Engineer: The target is an N-acetyltransferase domain-containing protein from the Terrabacteria group.

Target sequence: MVGGVVVQIDLETKRNSLDLLFVDGNHKGKDLGLTIWQAIEQAYPDTEVWETHTPYFEVRNIHFYVNKCGFQIVEFFNPAHPMEHVPNFPDAELFFRFEKRMK

Starting minibinder: QELLEEEDVKVIKIGNIRVVVFSKEPLKKYEDKLYEVEGLKSFKEFKKALKRAAKEYEKGGSDIHLSKSFEFILKILDELEKELEEREKQ

Here is the predicted structure of the unmutated complex.
Amino acid sequence: MVGGVVVQIDLETKRNSLDLLFVDGNHKGKDLGLTIWQAIEQAYPDTEVWETHTPYFEVRNIHFYVNKCGFQIVEFFNPAHPMEHVPNFPDAELFFRFEKRMK
Amino acid sequence: QELLEEEDVKVIKIGNIRVVVFSKEPLKKYEDKLYEVEGLKSFKEFKKALKRAAKEYEKGGSDIHLSKSFEFILKILDELEKELEEREKQ
């Protein structure tokens, strides 16, 4: 196994989410994370928008999403602007919401 | 042919969720769709590899990109595993 991804696919809205992407530590390919993500984009070509999140301090994730994958930061969740729709999600967490518009 | 299995990306479908397992570095072009499988074995291998990658991430040696907290992701994965276990009993 070289890596894995968890996505949520909404066939009605075509707004899909990237929940998790990882590269197995035993693999040596340059930019393997990006190669995996590009394969996911090709596997779900009807996607209108990809969405993802990460905590504000995860600078490696921010770099990966913005500079490698082409996501844009579109929202910043904080106590004055909380995420509304996930009842068990920690409200005090400070994190970015990213979008990549495919169409 | 059997080469497709070694190049294939396996997908475990659970409702809206897709758990995608890469056995090899993906080719630059994907002309075929992902192969859906319902397999508790593949899911358990996925979880094991994720935990290994998380350990390497703490040491600065692996790539992990989470949209939610690691604790929340693990909780979702445990619920999905229970669902797969129930499917295999039928």

Analyst: All structures and binding effects here are predictions from computer-built interfaces, not measurements.

Engineer: The first candidate is Phe46Trp + Ser67Asp. Binder Phe46 rests on target Gly4, Val6, Leu20 and Phe22, while binder Ser67 hydrogen-bonds to target Leu18 and Asp19. With only these differences, would binding stay the same?

Analyst: No, it is predicted to fall sharply, and no reliable complex emerges. Tryptophan may be too bulky, or aspartate may repel target Asp19.

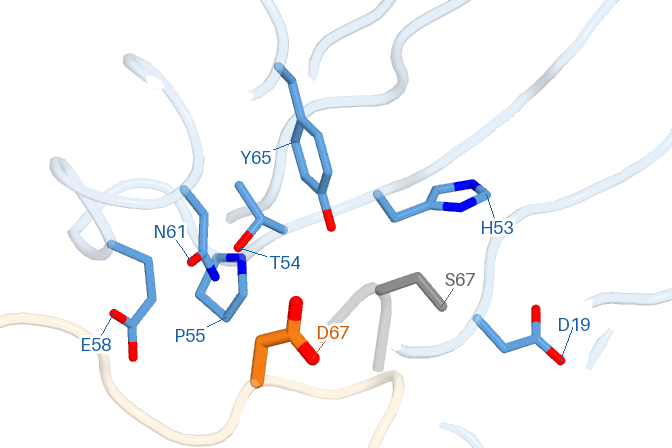
Ser67Asp overlaid on the earlier pose near target Asp19 and His53, with the old side chain gray, the new one orange and target residues blue. Only one of the repeated predictions is pictured each time, with dashes for its possible hydrogen bonds; some don't hold up in repeat predictions, and the text doesn't count them.

Engineer: Binder Val20 pairs its backbone with target Val5 and touches Ile40; binder Leu50 meets target Leu20 and Phe22. If we swap in Val20Ile + Leu50Phe, does the hold change?

Analyst: Yes, the predicted hold improves, making this the parent sequence. Both keep their contacts, and Ile20 also reaches target Tyr44. The larger side chains probably fill hydrophobic space better, though their contributions can't be separated.

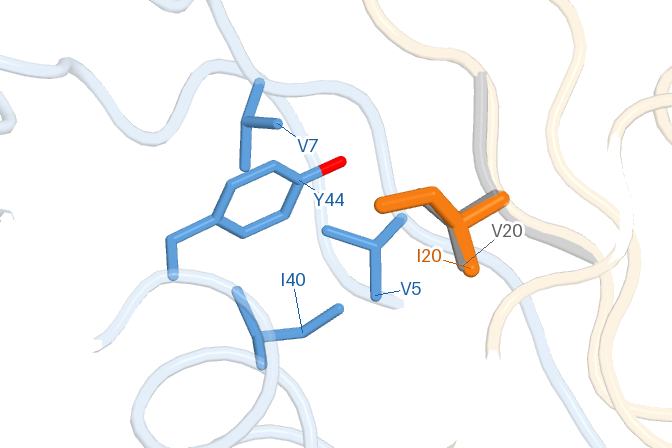
Val20Ile among target Val5, Val7, Ile40 and Tyr44.

Engineer: Binder Phe50 and Ala53 both touch target Phe22, and the former also meets target Leu20. Is Phe50Ile + Ala53Asp tighter or looser than the parent sequence?

Analyst: Much looser in the prediction, with no trustworthy pose. Losing the ring could leave a gap, and aspartate would put charge against a hydrophobic surface.

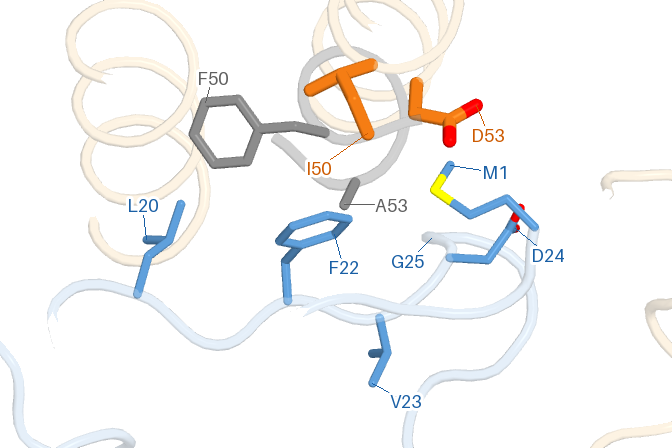
Phe50Ile + Ala53Asp near target Leu20, Phe22 and Asp24.

Engineer: I'm thinking about Asp32Val + Ala49Ser + Lys68Val. Binder Asp32 has no stable partner, Ala49 touches target Met1 and Phe22, and binder Lys68 meets target Phe89. Worth it?

Analyst: Probably, yes. A gain is predicted, and all three enter the parent sequence. Val32 reaches target Ala39 and Ala43, Ser49 adds a hydrogen bond to target Asp24, and Val68 stays on target Phe89. Binder Ile73 also picks up target Leu20. Extra nonpolar contact and the new bond may both help.

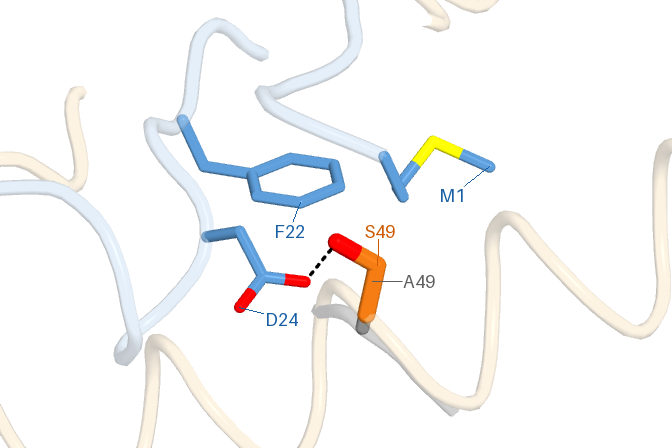
Ala49Ser beside target Met1, Phe22 and Asp24.

Engineer: Binder Ala53 sits against target Phe22, and binder Asp63 pairs backbones with target Val23. If Ala53Arg + Asp63Glu were the only difference, would binding hold steady?

Analyst: No, a large drop is predicted. Arg53 reaches target Met1 and forms a salt bridge with Asp24, but Glu63 loses the backbone pairing. Accommodating arginine may disturb the neighboring strand.

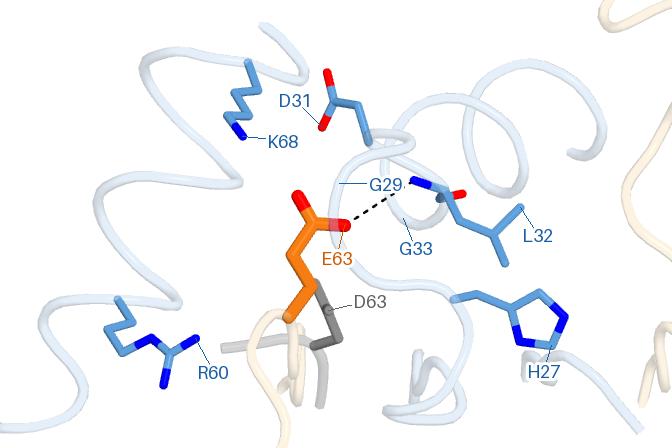
Asp63Glu near target Leu32, Gly33 and Arg60.

Engineer: Does swapping in Ala53Leu + Glu71Gln alter the grip? Binder Ala53 touches target Phe22, while Glu71 has no regular partner.

Analyst: Yes, the modelled grip is far weaker. Leu53 still meets target Phe22 and Gln71 stays free, but binder Phe46 loses target Gly4, Val6 and Leu20. Despite gains elsewhere, leucine may wedge the helix out of place.

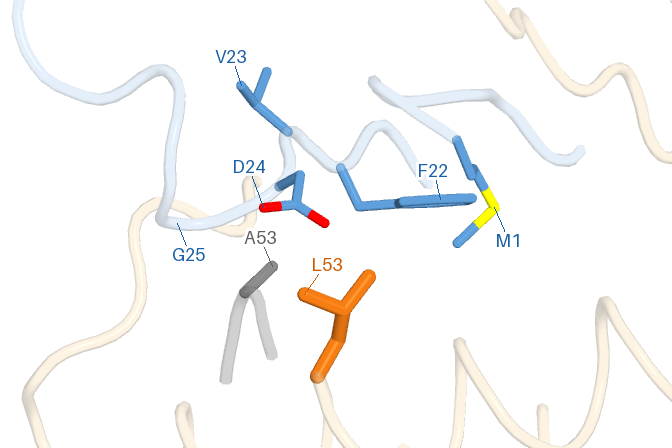
Ala53Leu near target Met1, Phe22 and Asp24.

Engineer: Is Lys28Ile + Glu45Asp + Phe46Tyr tighter or looser? Binder Lys28 grazes target Gln42, binder Glu45 grazes target Met1, and binder Phe46 occupies the patch around target Val6 and Leu20.

Analyst: Predicted to be far looser, without a dependable pose. Burying tyrosine's hydroxyl is a plausible cost, although the other changes may contribute.

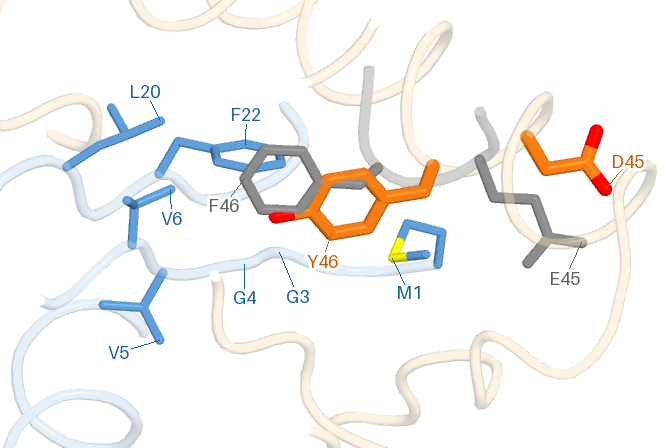
Phe46Tyr + Glu45Asp near target Met1, Gly4, Val6, Leu20 and Phe22.

Engineer: Would Val19Glu + Glu25Pro be worthwhile? Binder Val19 brushes target Val5 and Val6, and binder Glu25 lies against target Leu32.

Analyst: Probably not; predicted binding falls steeply. Neither new residue keeps a partner, and the binder shifts, with its Lys10 and Ile12 taking up pairing along the target strand as its Asn16 and Arg18 let go. Charge in the strand or a stiffened loop could be responsible.

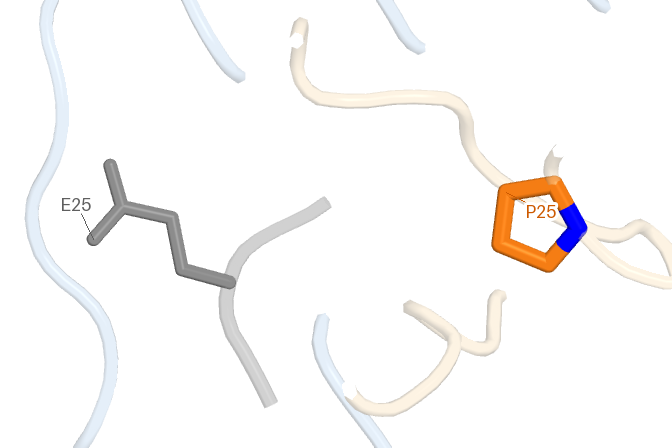
Glu25Pro with the designs superimposed and no target residue close enough to draw.

Engineer: Binder Gly61 makes a backbone hydrogen bond with target Arg60, and binder Ile73 touches target Leu20. With just Gly61Asn + Ile73Tyr, would binding stay the same?

Analyst: Yes, about the same is expected, so the parent sequence stands. Asn61 only skims target Arg60, while Tyr73 adds target Val6 and Asp19. The effects may cancel, or both may be minor.

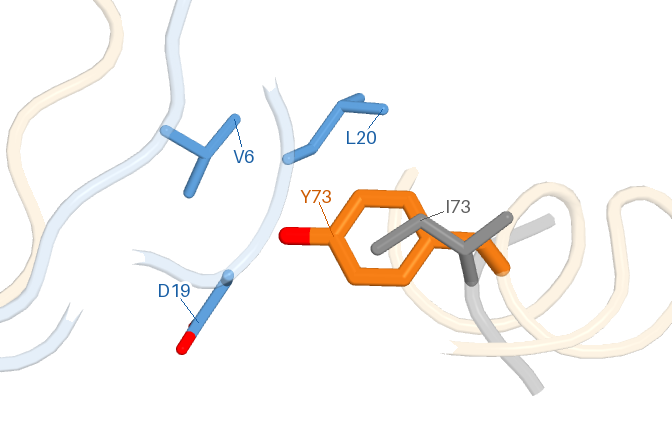
Ile73Tyr beside target Val6, Asp19 and Leu20.

Engineer: Binder Arg52 forms a salt bridge with target Asp24; binder Ile64 lightly touches target Leu20, Leu21, Phe22 and Asn61. Does Arg52Gln + Ile64Ser hold on differently?

Analyst: Yes, it is predicted to lose much of its hold. Both positions disengage, the pose moves, and binder Ser49 loses its bond to target Asp24. Glutamine cannot supply the charge, and serine may undersupport the binder's core.

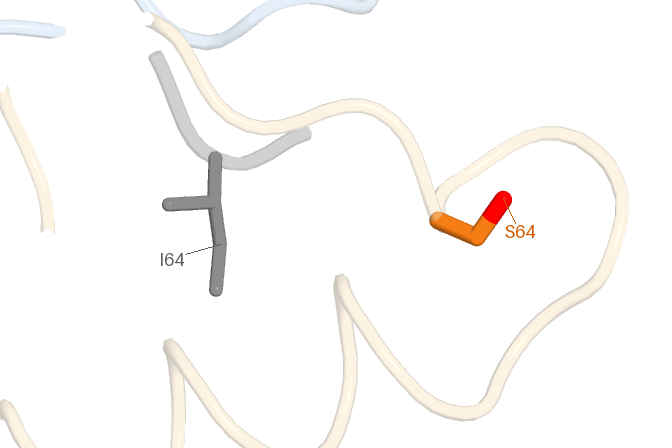
Ile64Ser with the designs superimposed and no target residue within drawing range.

Engineer: Binder Val32 covers target Ala39 and Ala43, and binder Asp63 pairs with target Val23. Is Val32Gly + Asp63Trp tighter or looser?

Analyst: Neither; predicted affinity roughly matches the parent sequence, which stays. Gly32 makes only faint contact, and Trp63 trades target Val23 for Arg60 and Phe64. The large ring may compensate for what is lost.

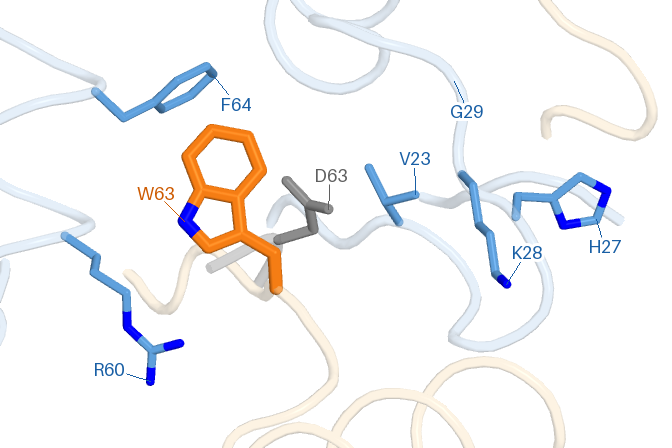
Asp63Trp near target Val23, Arg60 and Phe64.

Engineer: Is Asp63Tyr + His65Trp worth trying? Binder Asp63 and His65 pair backbones with target Val23 and Leu21, respectively. The histidine also bonds to target Asn61 and touches Phe64 and Tyr65.

Analyst: Probably not; a large loss is predicted. Both backbone pairings survive, and Trp65 touches more of the target but loses the Asn61 bond. That polar fit may matter more than bulk, though the contacts don't fully explain the drop.

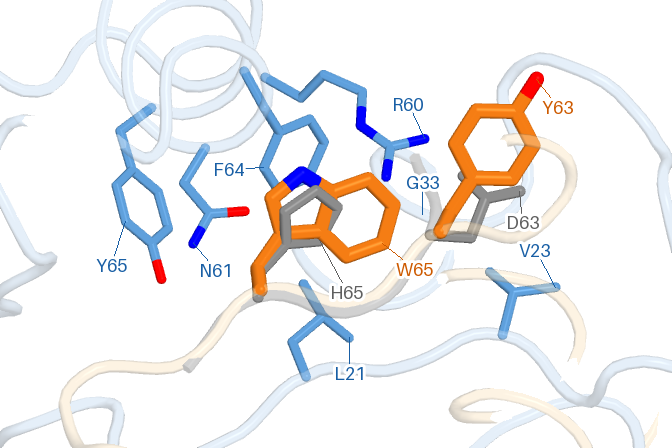
His65Trp + Asp63Tyr among target Leu21, Val23, Asn61, Phe64 and Tyr65.

Engineer: Binder Phe22 pairs with target Val2 and Gly3 and nestles against Ile36, Ala39 and Ile40. Binder Glu25 touches target Leu32, and binder Pro26 meets target Thr35 and Ala39. Would Phe22Tyr + Glu25Arg + Pro26Ser leave binding unchanged?

Analyst: No, computed binding drops heavily. The binder repositions, its Tyr22 pairing with target Val7 and Ile9 while its Arg25 and Ser26 lose contact. The hydroxyl may suit the original hydrophobic site poorly, and the altered loop may stop anchoring it.

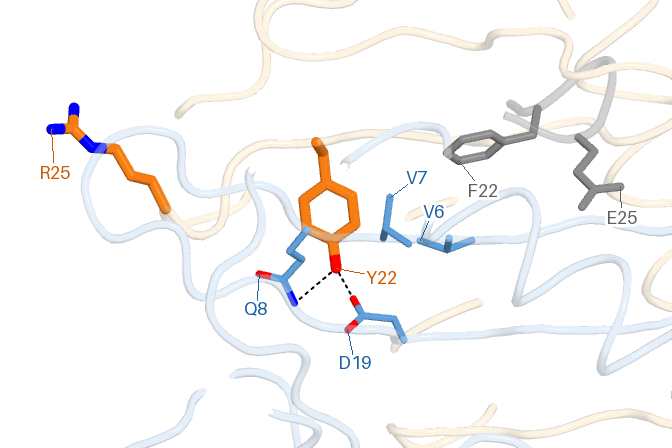
Phe22Tyr + Glu25Arg with the designs superimposed, near target Val6, Val7, Gln8 and Asp19.

Engineer: Does swapping in Arg18Pro + Pro26Ala + Ile73Met affect the hold? Binder Arg18 pairs with target Val7, binder Pro26 rests on target Thr35 and Ala39, and binder Ile73 touches target Leu20.

Analyst: Yes, the predicted hold is much poorer. The strand slips, pairing Pro18 with target Val5. Ala26 loses contact, while Met73 keeps target Leu20. Proline lacks a backbone hydrogen to donate, which probably upsets the original pairing.

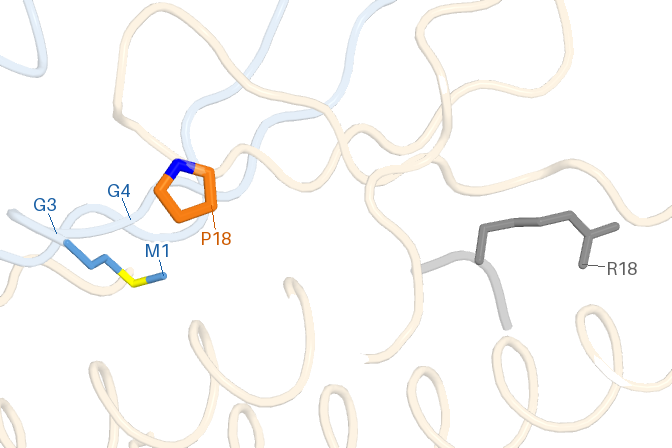
Arg18Pro with the designs superimposed, near target Met1, Gly3 and Gly4.

Engineer: Binder Glu45 skims target Met1, while binder Ser67 bonds to the backbone of target Asp19 and touches His53. Is Glu45Met + Ser67Pro tighter or looser?

Analyst: Far looser by prediction, with no credible pose. Proline removes both serine's hydroxyl and its backbone donor, making it the likelier cause.

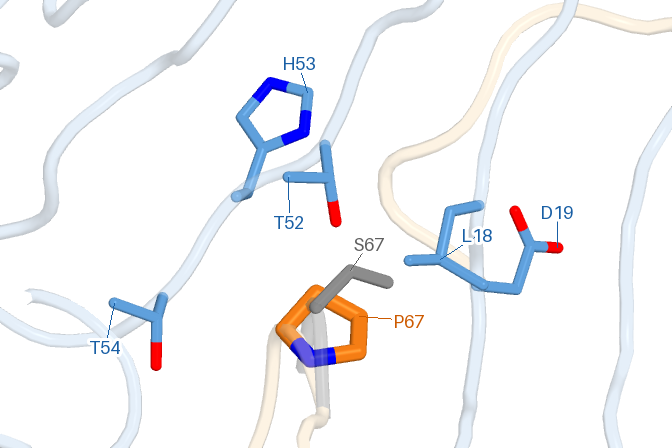
Ser67Pro near target Leu18, Asp19 and His53.

Engineer: What about Asp63Glu + Phe72Gln? Binder Asp63 pairs with target Val23, and binder Phe72 brushes target Phe89. Worth it?

Analyst: Probably, yes. Predicted binding improves, and this becomes the parent sequence. Glu63 keeps the pairing and reaches the backbone of target Gly33, while Gln72 settles against target Phe89, although binder Ala53 loses target Phe22. Glutamate's extra length may help, which also casts suspicion on Ala53Arg in the earlier combination.

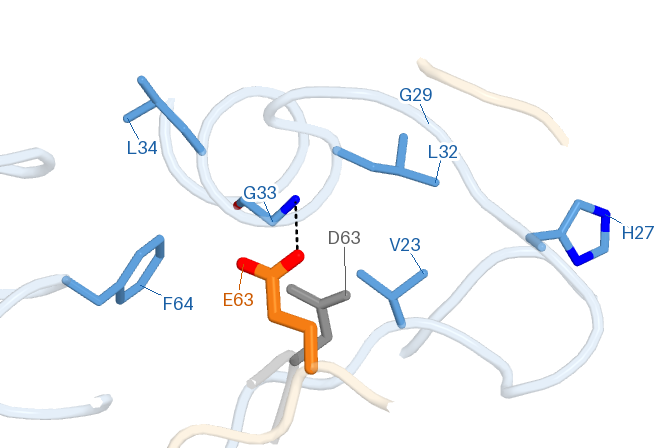
Asp63Glu near target Val23, Gly33 and Phe64.

Engineer: Neither binder Gln1 nor Gly61 now has a lasting target contact. If Gln1Ser + Gly61Glu were the only difference, would binding stay the same?

Analyst: Yes, essentially no change is predicted, probably because neither replacement engages the target. The parent sequence stays.

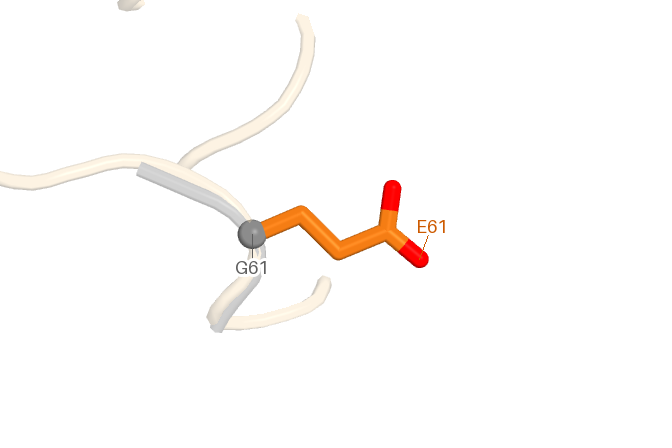
Gly61Glu with no target residue near enough to show.

Engineer: Which design comes out best overall?

Analyst: The one carrying Val20Ile + Asp32Val + Ala49Ser + Leu50Phe + Asp63Glu + Lys68Val + Phe72Gln. It has a confidently modelled interface and is predicted to bind far better than the start.

Final sequence: QELLEEEDVKVIKIGNIRVIVFSKEPLKKYEVKLYEVEGLKSFKEFKKSFKRAAKEYEKGGSEIHLSVSFEQILKILDELEKELEEREKQ

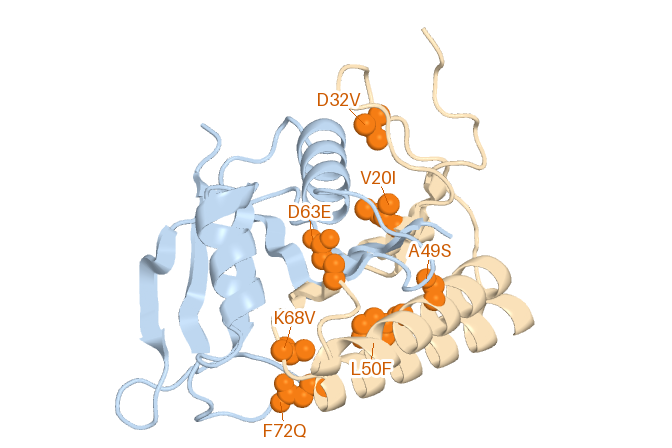
The whole final complex, with the target pale blue, the binder pale orange and side chains that differ from the start as orange spheres.

Engineer: So what does this target want from a binder?

Analyst: The predictions favor backbone pairing along two target stretches: binder positions 16 to 22 with target Val2 to Ile9, and binder 63, 65 and 67 with target Val23, Leu21 and Asp19. Hydrophobic side chains complete the fit, with binder Ile20, Phe22 and Pro26 against the target helix around Ile36 and Ile40, and binder Phe46 and Phe50 over target Leu20 and Phe22.

The favored polar partners are binder Ser49 and Arg52 for target Asp24, binder Glu63 for target Gly33, binder His65 for target Asn61, and binder Ser67 for the target Asp19 backbone.

The predictions argue against anything larger than alanine at binder 53, proline at 18 or 67, and tyrosine or tryptophan at 46, or tyrosine at 22. Every candidate combines changes, so these individual preferences remain inferences.